# Mutating a minibinder against a Pseudonocardia anti-anti-sigma factor

A phenylalanine sits in a loop of our target, an anti-anti-sigma factor from Pseudonocardia, offering its aromatic ring to a binder. The site around it combines acidic loop residues with helices that carry nonpolar side chains and arginines.

The target sequence, possibly one domain of the protein: MTRPRPHTHVMLVEKREHPTGAVLLTIHGEIDAATSPALERRLRDYSGTTDRVVLDLREVTFLSVHAITMLTATHTHAASRGTALQLIVGRGSPVERALLVTDRLHPSPLAITITDER

The starting design, an 87-residue helical minibinder: MEDEIEFYFLLAESVFKYIKNREAAKRMGLTDEEIEELIREVLEEMDRIAERVPGLPSAERVLRLLRELVRRRKEFSLEIFRRFIRQ

Computed backbone of the complex, before any changes:
């Protein structure tokens, strides 16, 4: 007997608050059209409630072009409410490649910090 | 031109994920019609790029490859893509 498998990709969001009031969101898994709406809602909920949201993408294994478009729109929305969105990206990661290739063709205002992975 | 080839690959990779993870996308609230529309839009953009960049295949040829990879439970990578377009 063959059972349907549960869905094979998951986006997990871990939240921490820095003592200075910044919000750190660590994302695991894949960010694509299916998972983006939940992340977008989370990011919009913080807009206007803190000076800075740091989105740590070092554990993200796939970032679609759709998700980059969503992050760009969310950056603009958050900035209009006084909240800076900052992305942490692992050097040499597929997320870094997706962001850099897309930015070269369609420049965006995303604030990206490229760092060595731990 | 290399940036456009890599961007085309990123679009193809998105199509691969929509095909591979269709049931998960439906659980997250996308309808079959919405998934097909997303795929169609990406395929159209891929074809627009292929019109401008020599050596890129049609989106239809890439879609056939991607469906075969999903059927065989194989991954899609930039290396596989580059080998494919050298044909």
């Amino acid at each position: 007997m063959t059972r349907p498998r549960p869905h094979t990709h998951v986006m997990l969001v871990e939240k921490r608050e820095h003592p200075t009031g910044a919000v750190l969101l660590t994302i695991h898994g894949e960010i694509d059209a299916a998972t983006s709406p939940a992340l977008e809602r989370r990011l919009r909920d913080y807009s206007g409630t803190t000076d800075r949201v740091v989105l740590d993408l070092r554990e993200v294994t796939f970032l679609s072009v759709h998700a980059i478009t969503m992050l760009t729109a969310t950056h603009t929305h958050a900035a209009s409410r006084g909240t800076a969105l900052q992305l942490i990206v692992g050097r040499g990661s597929p997320v870094e490649r997706a962001l850099l290739v897309t930015d070269r063709l369609h420049p965006s205002p995303l604030a990206i910090t490229i760092t060595d992975e731990r | 031109m290399e940036d456009e080839i890599e961007f085309y690959f990123l679009l193809a990779e998105s199509v691969f994920k929509y095909i591979k993870n269709r049931e998960a996308a439906k659980r997250m609230g996308l309808t079959d019609e919405e998934i097909e529309e997303l795929i169609r839009e990406v395929l159209e953009e891929m074809d627009r790029i292929a019109e401008r960049v020599p050596g890129l295949p049609s989106a239809e040829r890439v879609l056939r490859l991607l469906r075969e990879l999903v059927r065989r439970r194989k991954e899609f990578s930039l290396e596989i893509f580059r080998r494919f377009i050298r044909q």

Nothing here is measured in a lab: the structures and the effects of mutations are all computed predictions. Each trial mutates the binder and is compared with the incumbent, the best design so far. At the start, the binder lays its first helix across the site, from target L105 to that phenylalanine, F62.

## D3->P + K17->A + L78->F

Binder D3 touches target L105 and forms a salt bridge with R104. K17 pairs with target E30 and rests against F62, while L78 only grazes target R97. What happens if they become proline, alanine and phenylalanine?

The predicted effect is negative, and no reliable binding mode emerges. Removing both salt bridges is a plausible cause, although we cannot separate the three mutations.

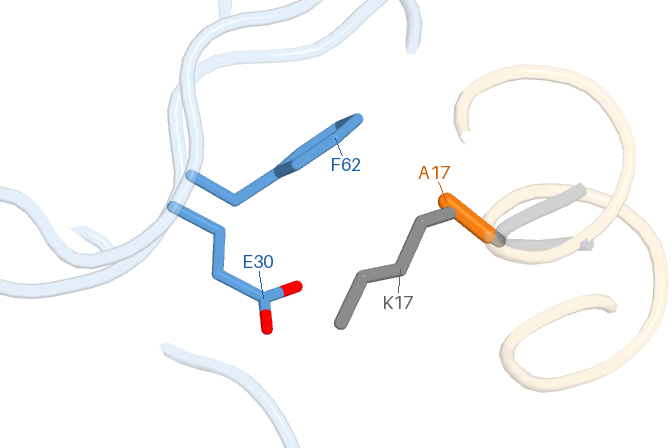
K17->A laid onto the earlier pose near target E30 and F62, with the old side chain gray, the new one orange and target residues blue. Here and below, any dashes link polar atoms that lie close in one sampled model; the discussion ignores those that don't recur across predictions.

## E13->Q

Binder E13 lies against target F62. How does an amide of nearly the same shape fare here?

It is predicted to be strongly deleterious, leaving the binder's placement uncertain. The F62 contact does not explain this, since glutamine could make it too. We can infer that the negative charge may matter.

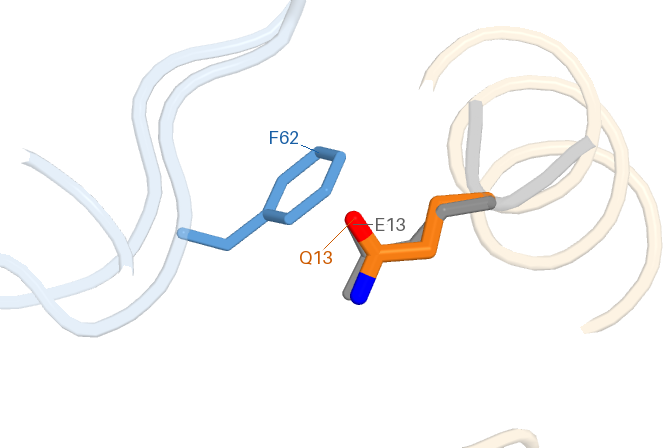
E13->Q laid onto the earlier pose, beside target F62.

## E6->D + F7->L

Binder E6 pairs with target R97 and touches V101. F7 nestles among target V65, V101, T102, L105 and H106. What if each keeps its general character but shrinks?

The calculation strongly disfavors the pair and finds no convincing complex. Aspartate may fall short of the arginine, or leucine may cover too little of the patch that the ring occupies. Either could suffice.

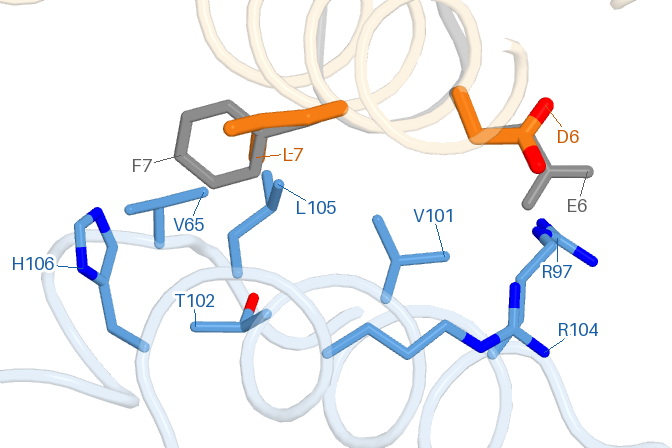
E6->D + F7->L, with target V65, R97, V101, T102, R104, L105 and H106.

## E13->W

Return to binder E13 and its neighbor, target F62. What does a large aromatic side chain do beside that ring?

The variant ranks far lower, with no dependable pose. Tryptophan may be too bulky, but it shares something with glutamine: both remove the charge, which is the simpler explanation for the two results.

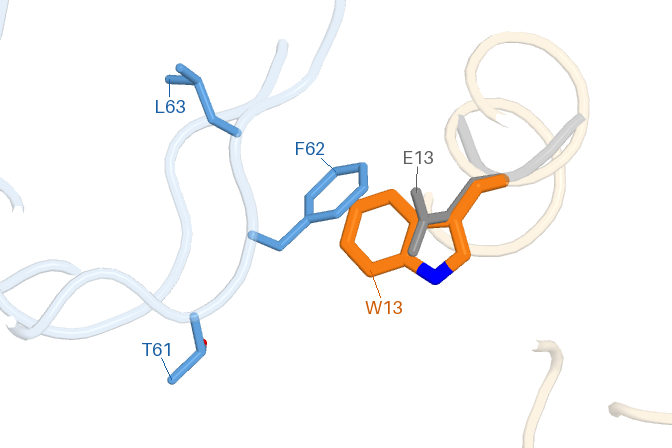
E13->W laid onto the earlier pose, near target T61, F62 and L63.

## L10->A

Binder L10 rests on target A98 and V101. What follows from trimming it to a methyl group?

The predicted effect is strongly negative, and the binder no longer settles into a trustworthy position. Leucine probably fills the space over these small nonpolar residues, shielding them from water in a way alanine cannot.

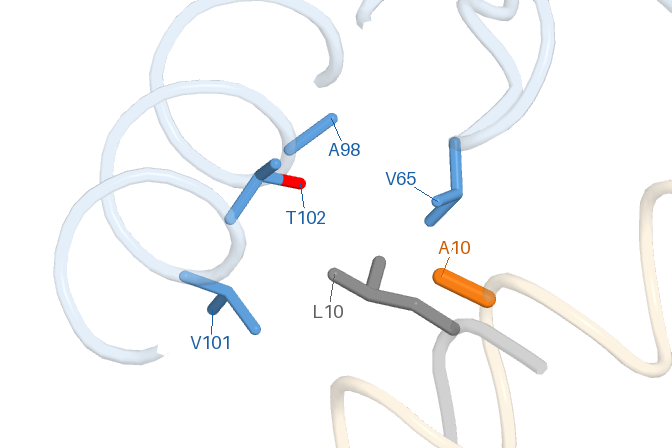
L10->A, facing target V65, A98, V101 and T102.

## K17->N + L78->M

Binder K17 has its salt bridge to target E30 and its contact with F62, and L78 just brushes target R97. How do a short amide and a flexible methionine compare?

This pair is predicted to be strongly beneficial and becomes the incumbent. N17 hydrogen bonds to target D32 while staying against F62, and M78 has no lasting target contact. Elsewhere, binder E13 gains a salt bridge to target R97, and E6 now pairs with R104.

Asparagine may suit the acidic loop by donating a hydrogen bond at short range. Still, the change at 78 could help rearrange the pairing around R97, so the credit belongs to both mutations together.

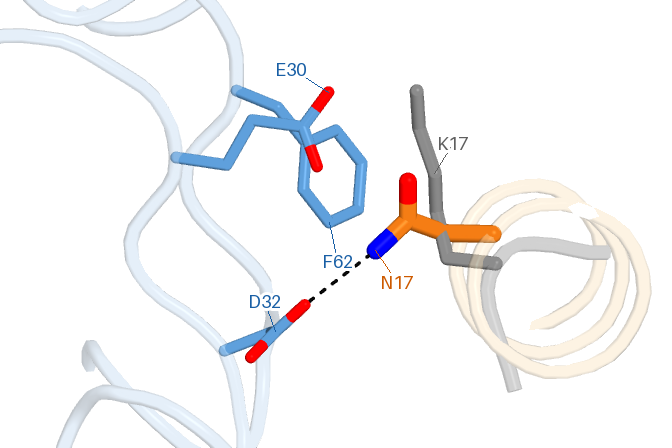
K17->N, with target E30, D32 and F62.

## R72->E

Binder R72, on the third helix, has no persistent contact with the target. What does reversing its charge do?

The mutation is predicted to be neutral, and the incumbent stays. E72 is likewise out of contact, so the interface probably feels little of the change.

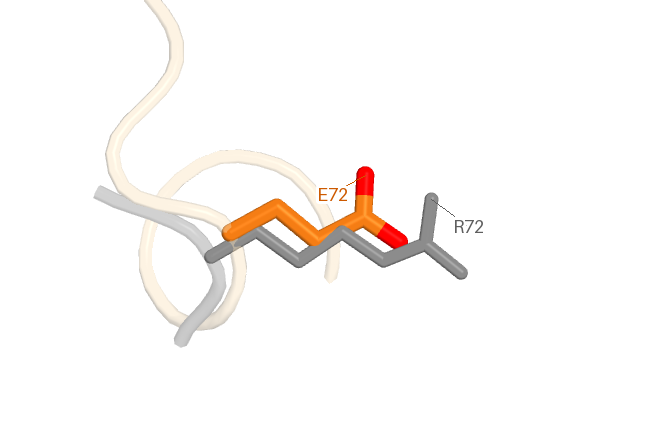
R72->E, with no target residue close enough to be drawn.

## E6->R + F7->K

In the incumbent, binder E6 touches target V101 and pairs with R104, while F7 contacts target V65, T102, L105 and H106. What happens with positive charges at both positions?

The design ranks much lower and has no well-defined pose. R6 would face a like charge, and K7 would bring a charge into a largely nonpolar patch. Both are plausible liabilities.

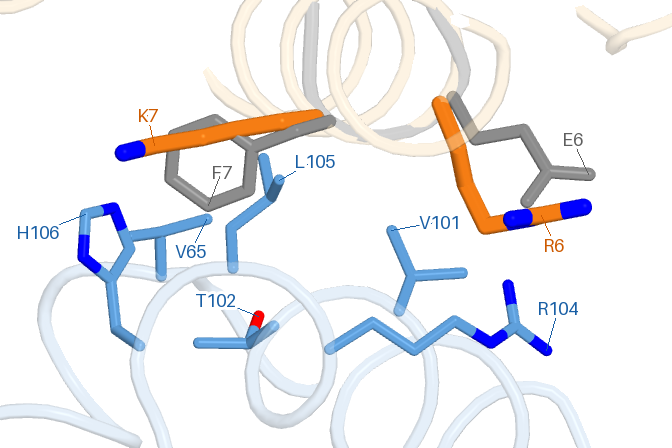
E6->R + F7->K laid onto the earlier pose, with target V65, V101, T102, R104, L105 and H106.

## S14->Y

Binder S14 makes only glancing contact with target F62, S64 and V65. What comes of putting a much larger side chain there?

Tyrosine is strongly disfavored by the calculation. It does contact target V65 and A98, but the binder adopts a different pose. The ring probably cannot fit the original arrangement, so its new contacts come at the cost of displacing the helix.

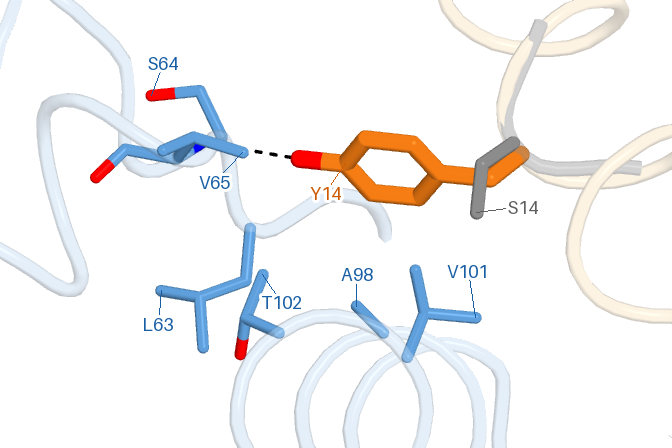
S14->Y, with the old binder laid onto the new pose, near target L63, S64, V65, A98, V101 and T102.

## E6->I + E13->D

Binder E6 and E13 pair with target R104 and R97, and touch V101 and F62, respectively. How does the design respond to a nonpolar residue at 6 and a shorter acid at 13?

The predicted effect is large and negative. I6 still touches V101 and D13 still touches F62, but both salt bridges disappear. Binder F7 also loses target T102 and H106, and E4 loses L105. The glutamates may hold the helix in place, with reach mattering as well as charge, though their separate contributions are unresolved.

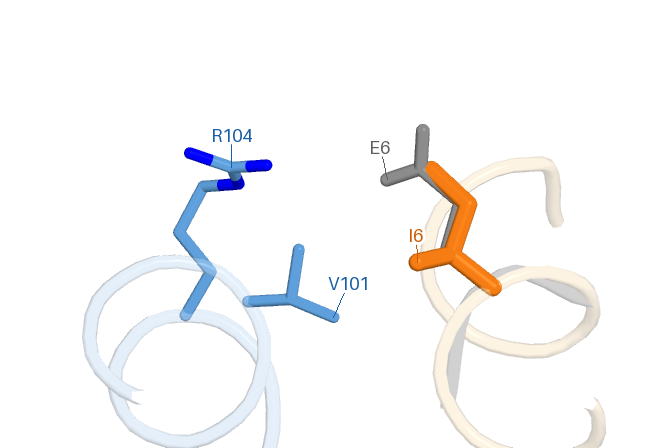
E6->I, with target V101 and R104.

## F9->I + E13->F

Binder F9 skims target R97, while E13 pairs with that arginine and lies against F62. What if position 9 gives up a ring and position 13 acquires one?

The combination is predicted to be highly deleterious, and no credible docking remains. Loss of the E13 charge would fit the earlier glutamine and tryptophan results, although I9 may contribute.

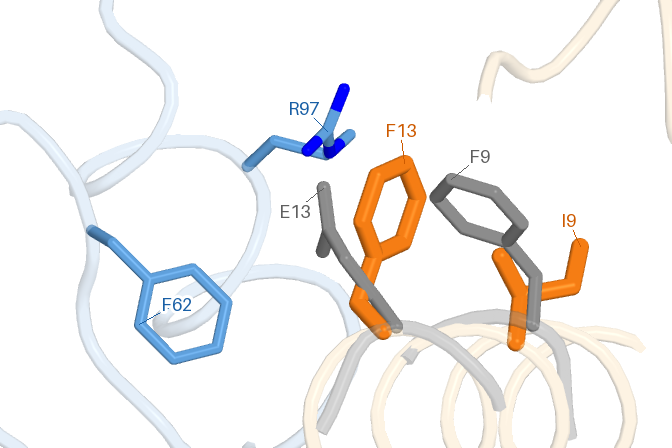
F9->I + E13->F laid onto the earlier pose, with target F62 and R97.

## L11->I

Binder L11 leans on target V65. Does it matter where this side chain branches?

The variant ranks about level with the incumbent, which is retained. I11 only grazes V65, binder F7 loses that valine, and N17 loses its hydrogen bond to target D32. Meanwhile, S14 gains a hydrogen bond to the V65 backbone and Y18 meets target S64. The gains and losses may roughly cancel.

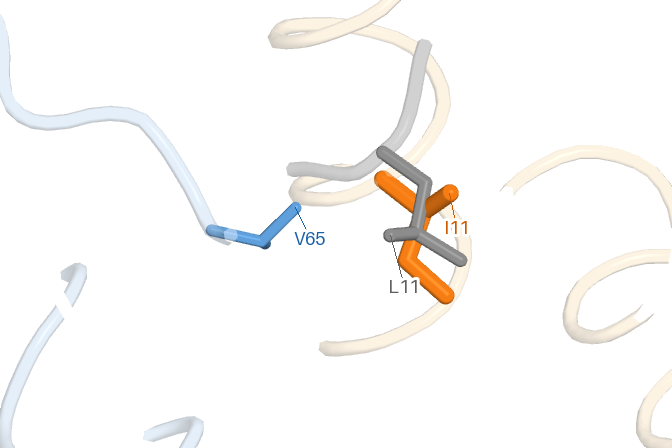
L11->I, beside target V65.

## E6->S + F7->Q + L30->A

Binder E6 pairs with target R104 and touches V101, F7 occupies the patch around target L105, and L30, in a binder loop, touches target A34. What do two polar residues and an alanine make of these positions?

The calculation disfavors them heavily and cannot place the binder with confidence. A salt bridge, an aromatic ring and a nonpolar loop side chain go at once. Positions 6 and 7 are again suspects, but no single mutation can be blamed.

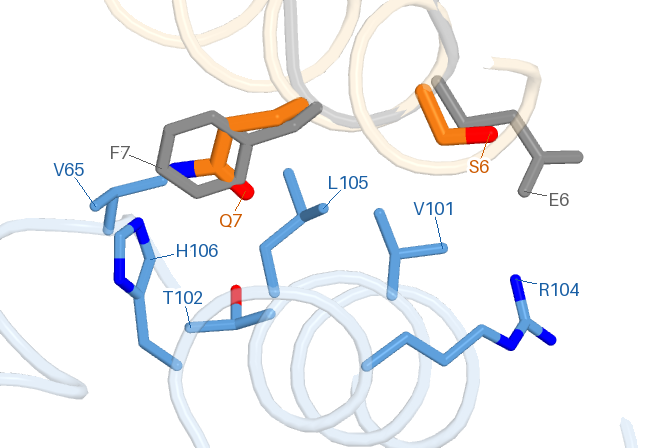
E6->S + F7->Q laid onto the earlier pose, with target V65, V101, T102, R104, L105 and H106.

## S14->D + Y18->L + M28->G

Binder S14 lightly touches target F62, S64 and V65. Y18 contacts target A33, and M28 contacts target A34 and T35. What results from adding an acid while reducing two large side chains?

The predicted effect is positive, and all three mutations enter the incumbent. D14 sits against target S64 and V65 and hydrogen bonds to the backbone of V65 and H66. L18 merely brushes A33, G28 makes no sustained contact, and binder L10 gains target V65.

V65 and H66 begin a target helix, where exposed backbone NH groups suit a small carboxylate. That makes D14 an appealing explanation, and it would fit where tyrosine apparently does not, but this trial does not isolate it.

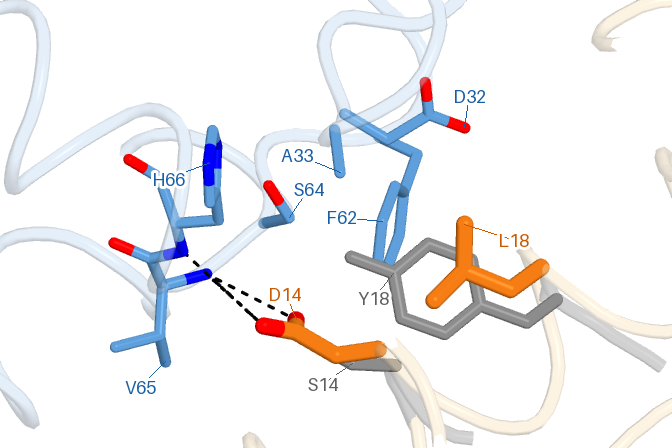
S14->D + Y18->L, with target D32, A33, F62, S64, V65 and H66.

## D3->E + L30->Q

Binder D3 pairs with target R104 and touches L105, and binder L30 rests on target A34. What do a longer acid and a polar loop residue change?

The predicted effect is negligible, so neither is kept. E3 touches R104 without the salt bridge or the L105 contact, and Q30 still meets A34. These peripheral positions seem tolerant of modest changes.

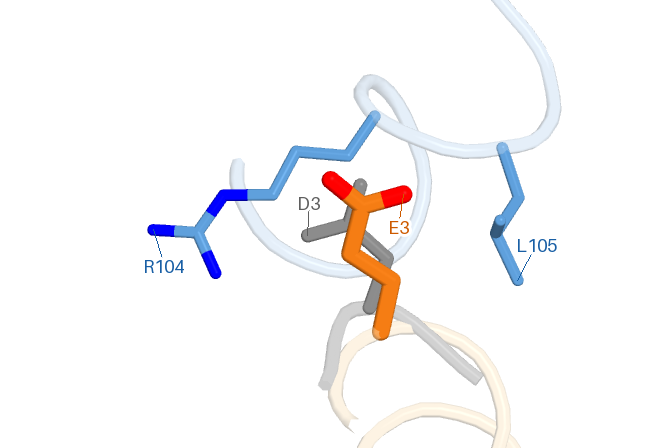
D3->E, with target R104 and L105.

## F7->Y

Binder F7 sits among target V65, T102, L105 and H106. What happens when its ring gains a hydroxyl?

Tyrosine is predicted to be neutral, and F7 stays. Y7 keeps those neighbors and adds target V101. Set beside the leucine, lysine and glutamine variants, this suggests that the aromatic ring matters, with the caution that each of those also changed E6.

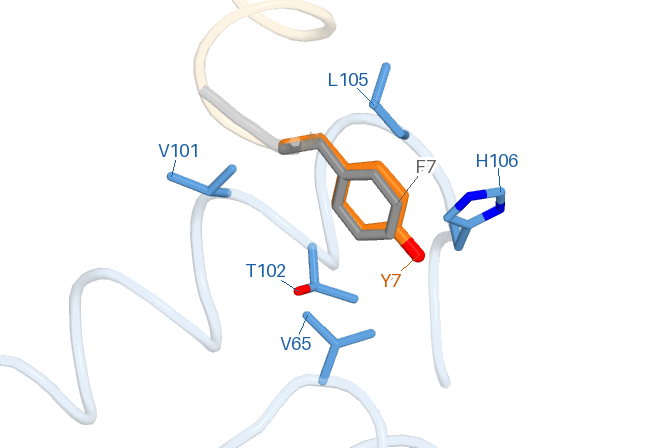
F7->Y, with target V65, V101, T102, L105 and H106.

## E4->L + L18->V + R27->K

Binder E4 touches target L105, L18 has a slight contact with target A33, and R27 has no stable target partner in the incumbent. How do leucine, valine and lysine compare?

The calculation neither favors nor disfavors them, and the incumbent stands. L4 keeps the L105 contact, V18 and K27 do not engage the target, and binder F7 picks up target V101. Extra nonpolar character at this edge seems to offer little.

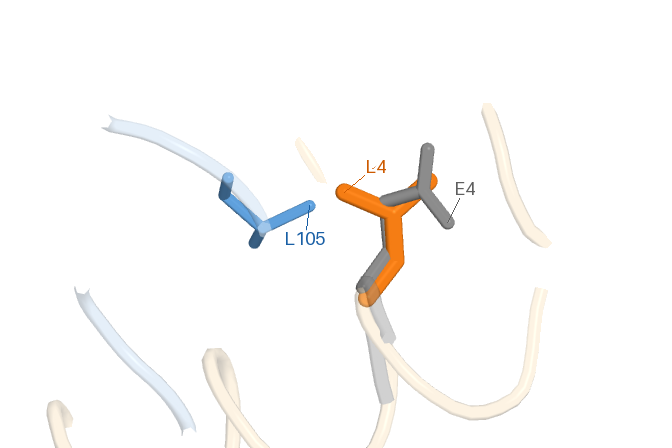
E4->L, beside target L105.

## L10->Q + N17->L

Binder L10 covers target V65, A98 and V101. N17 lies against target F62 and now hydrogen bonds to both E30 and D32. What if the nonpolar position turns polar and the polar one nonpolar?

The variant ranks far below the incumbent, and its pose is unresolved. Glutamine would put an amide on a nonpolar surface, while leucine cannot hydrogen bond to the acids. The alanine result already points to position 10 as sensitive, but either mismatch may count.

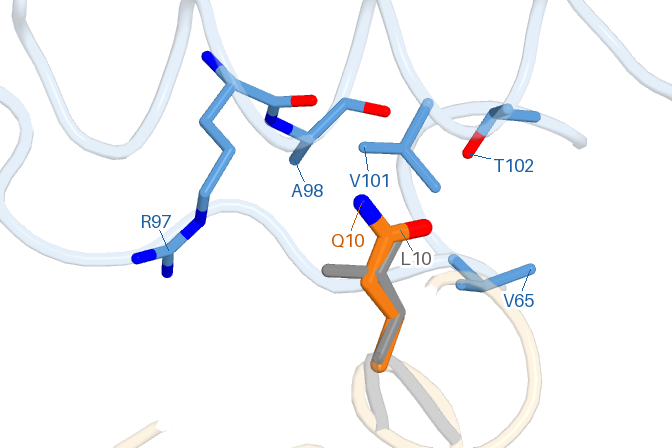
L10->Q laid onto the earlier pose, with target V65, R97, A98, V101 and T102.

## R22->A

Binder R22, on the first helix, makes no regular contact with the target. What does replacing it with alanine do?

The mutation is predicted to be beneficial and joins the incumbent. A22 does not engage the target either, so its contacts do not explain the gain. An indirect effect on the helix or on the binder's overall charge is possible.

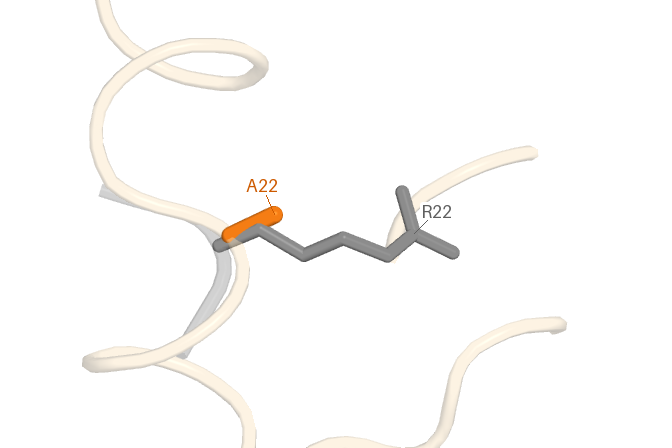
R22->A, with no target residue near enough to be drawn.

## What this target wants from a binder

The best design overall carries S14->D + K17->N + Y18->L + R22->A + M28->G + L78->M. It ranks far higher than the starting design, and its interface is predicted with confidence.

Its sequence: MEDEIEFYFLLAEDVFNLIKNAEAAKRGGLTDEEIEELIREVLEEMDRIAERVPGLPSAERVLRLLRELVRRRKEFSMEIFRRFIRQ

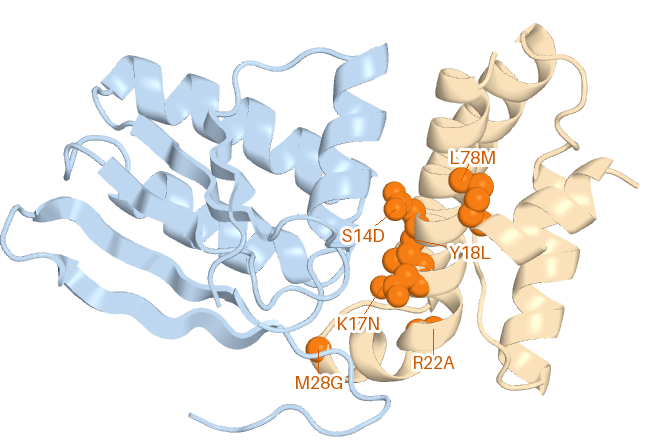
The whole final complex, with the target pale blue, the binder pale orange and the side chains that differ from the start as orange spheres.

The predictions favor one helix with a nonpolar center. Binder position 10 suits leucine, covering target V65, A98 and V101. Position 7 suits phenylalanine or tyrosine, against target V65, T102, L105 and H106. Position 11 accepts leucine or isoleucine beside V65.

Around that center, they favor glutamates at binder positions 6 and 13. In the best design, E6 pairs with target R97 and R104, and E13 lies against F62. Every variant replacing either one ranks far lower, though only position 13 is tested alone.

Toward the target's loops, the favored combinations place short polar side chains. Binder D14 hydrogen bonds to the backbone of target V65, and N17 to target E30 and D32. Binder N21 also bonds to E30 and, with A24, touches target H9, but neither position is tested.

The calculations argue against shrinking L10, removing the charge at 13 or crowding position 14 with a ring. Less directly, they argue against polar replacements at 7 and 10 and against giving up the glutamate at 6. Binder positions 3, 4, 18, 27, 30 and 72 appear more forgiving and offer the most room for variation.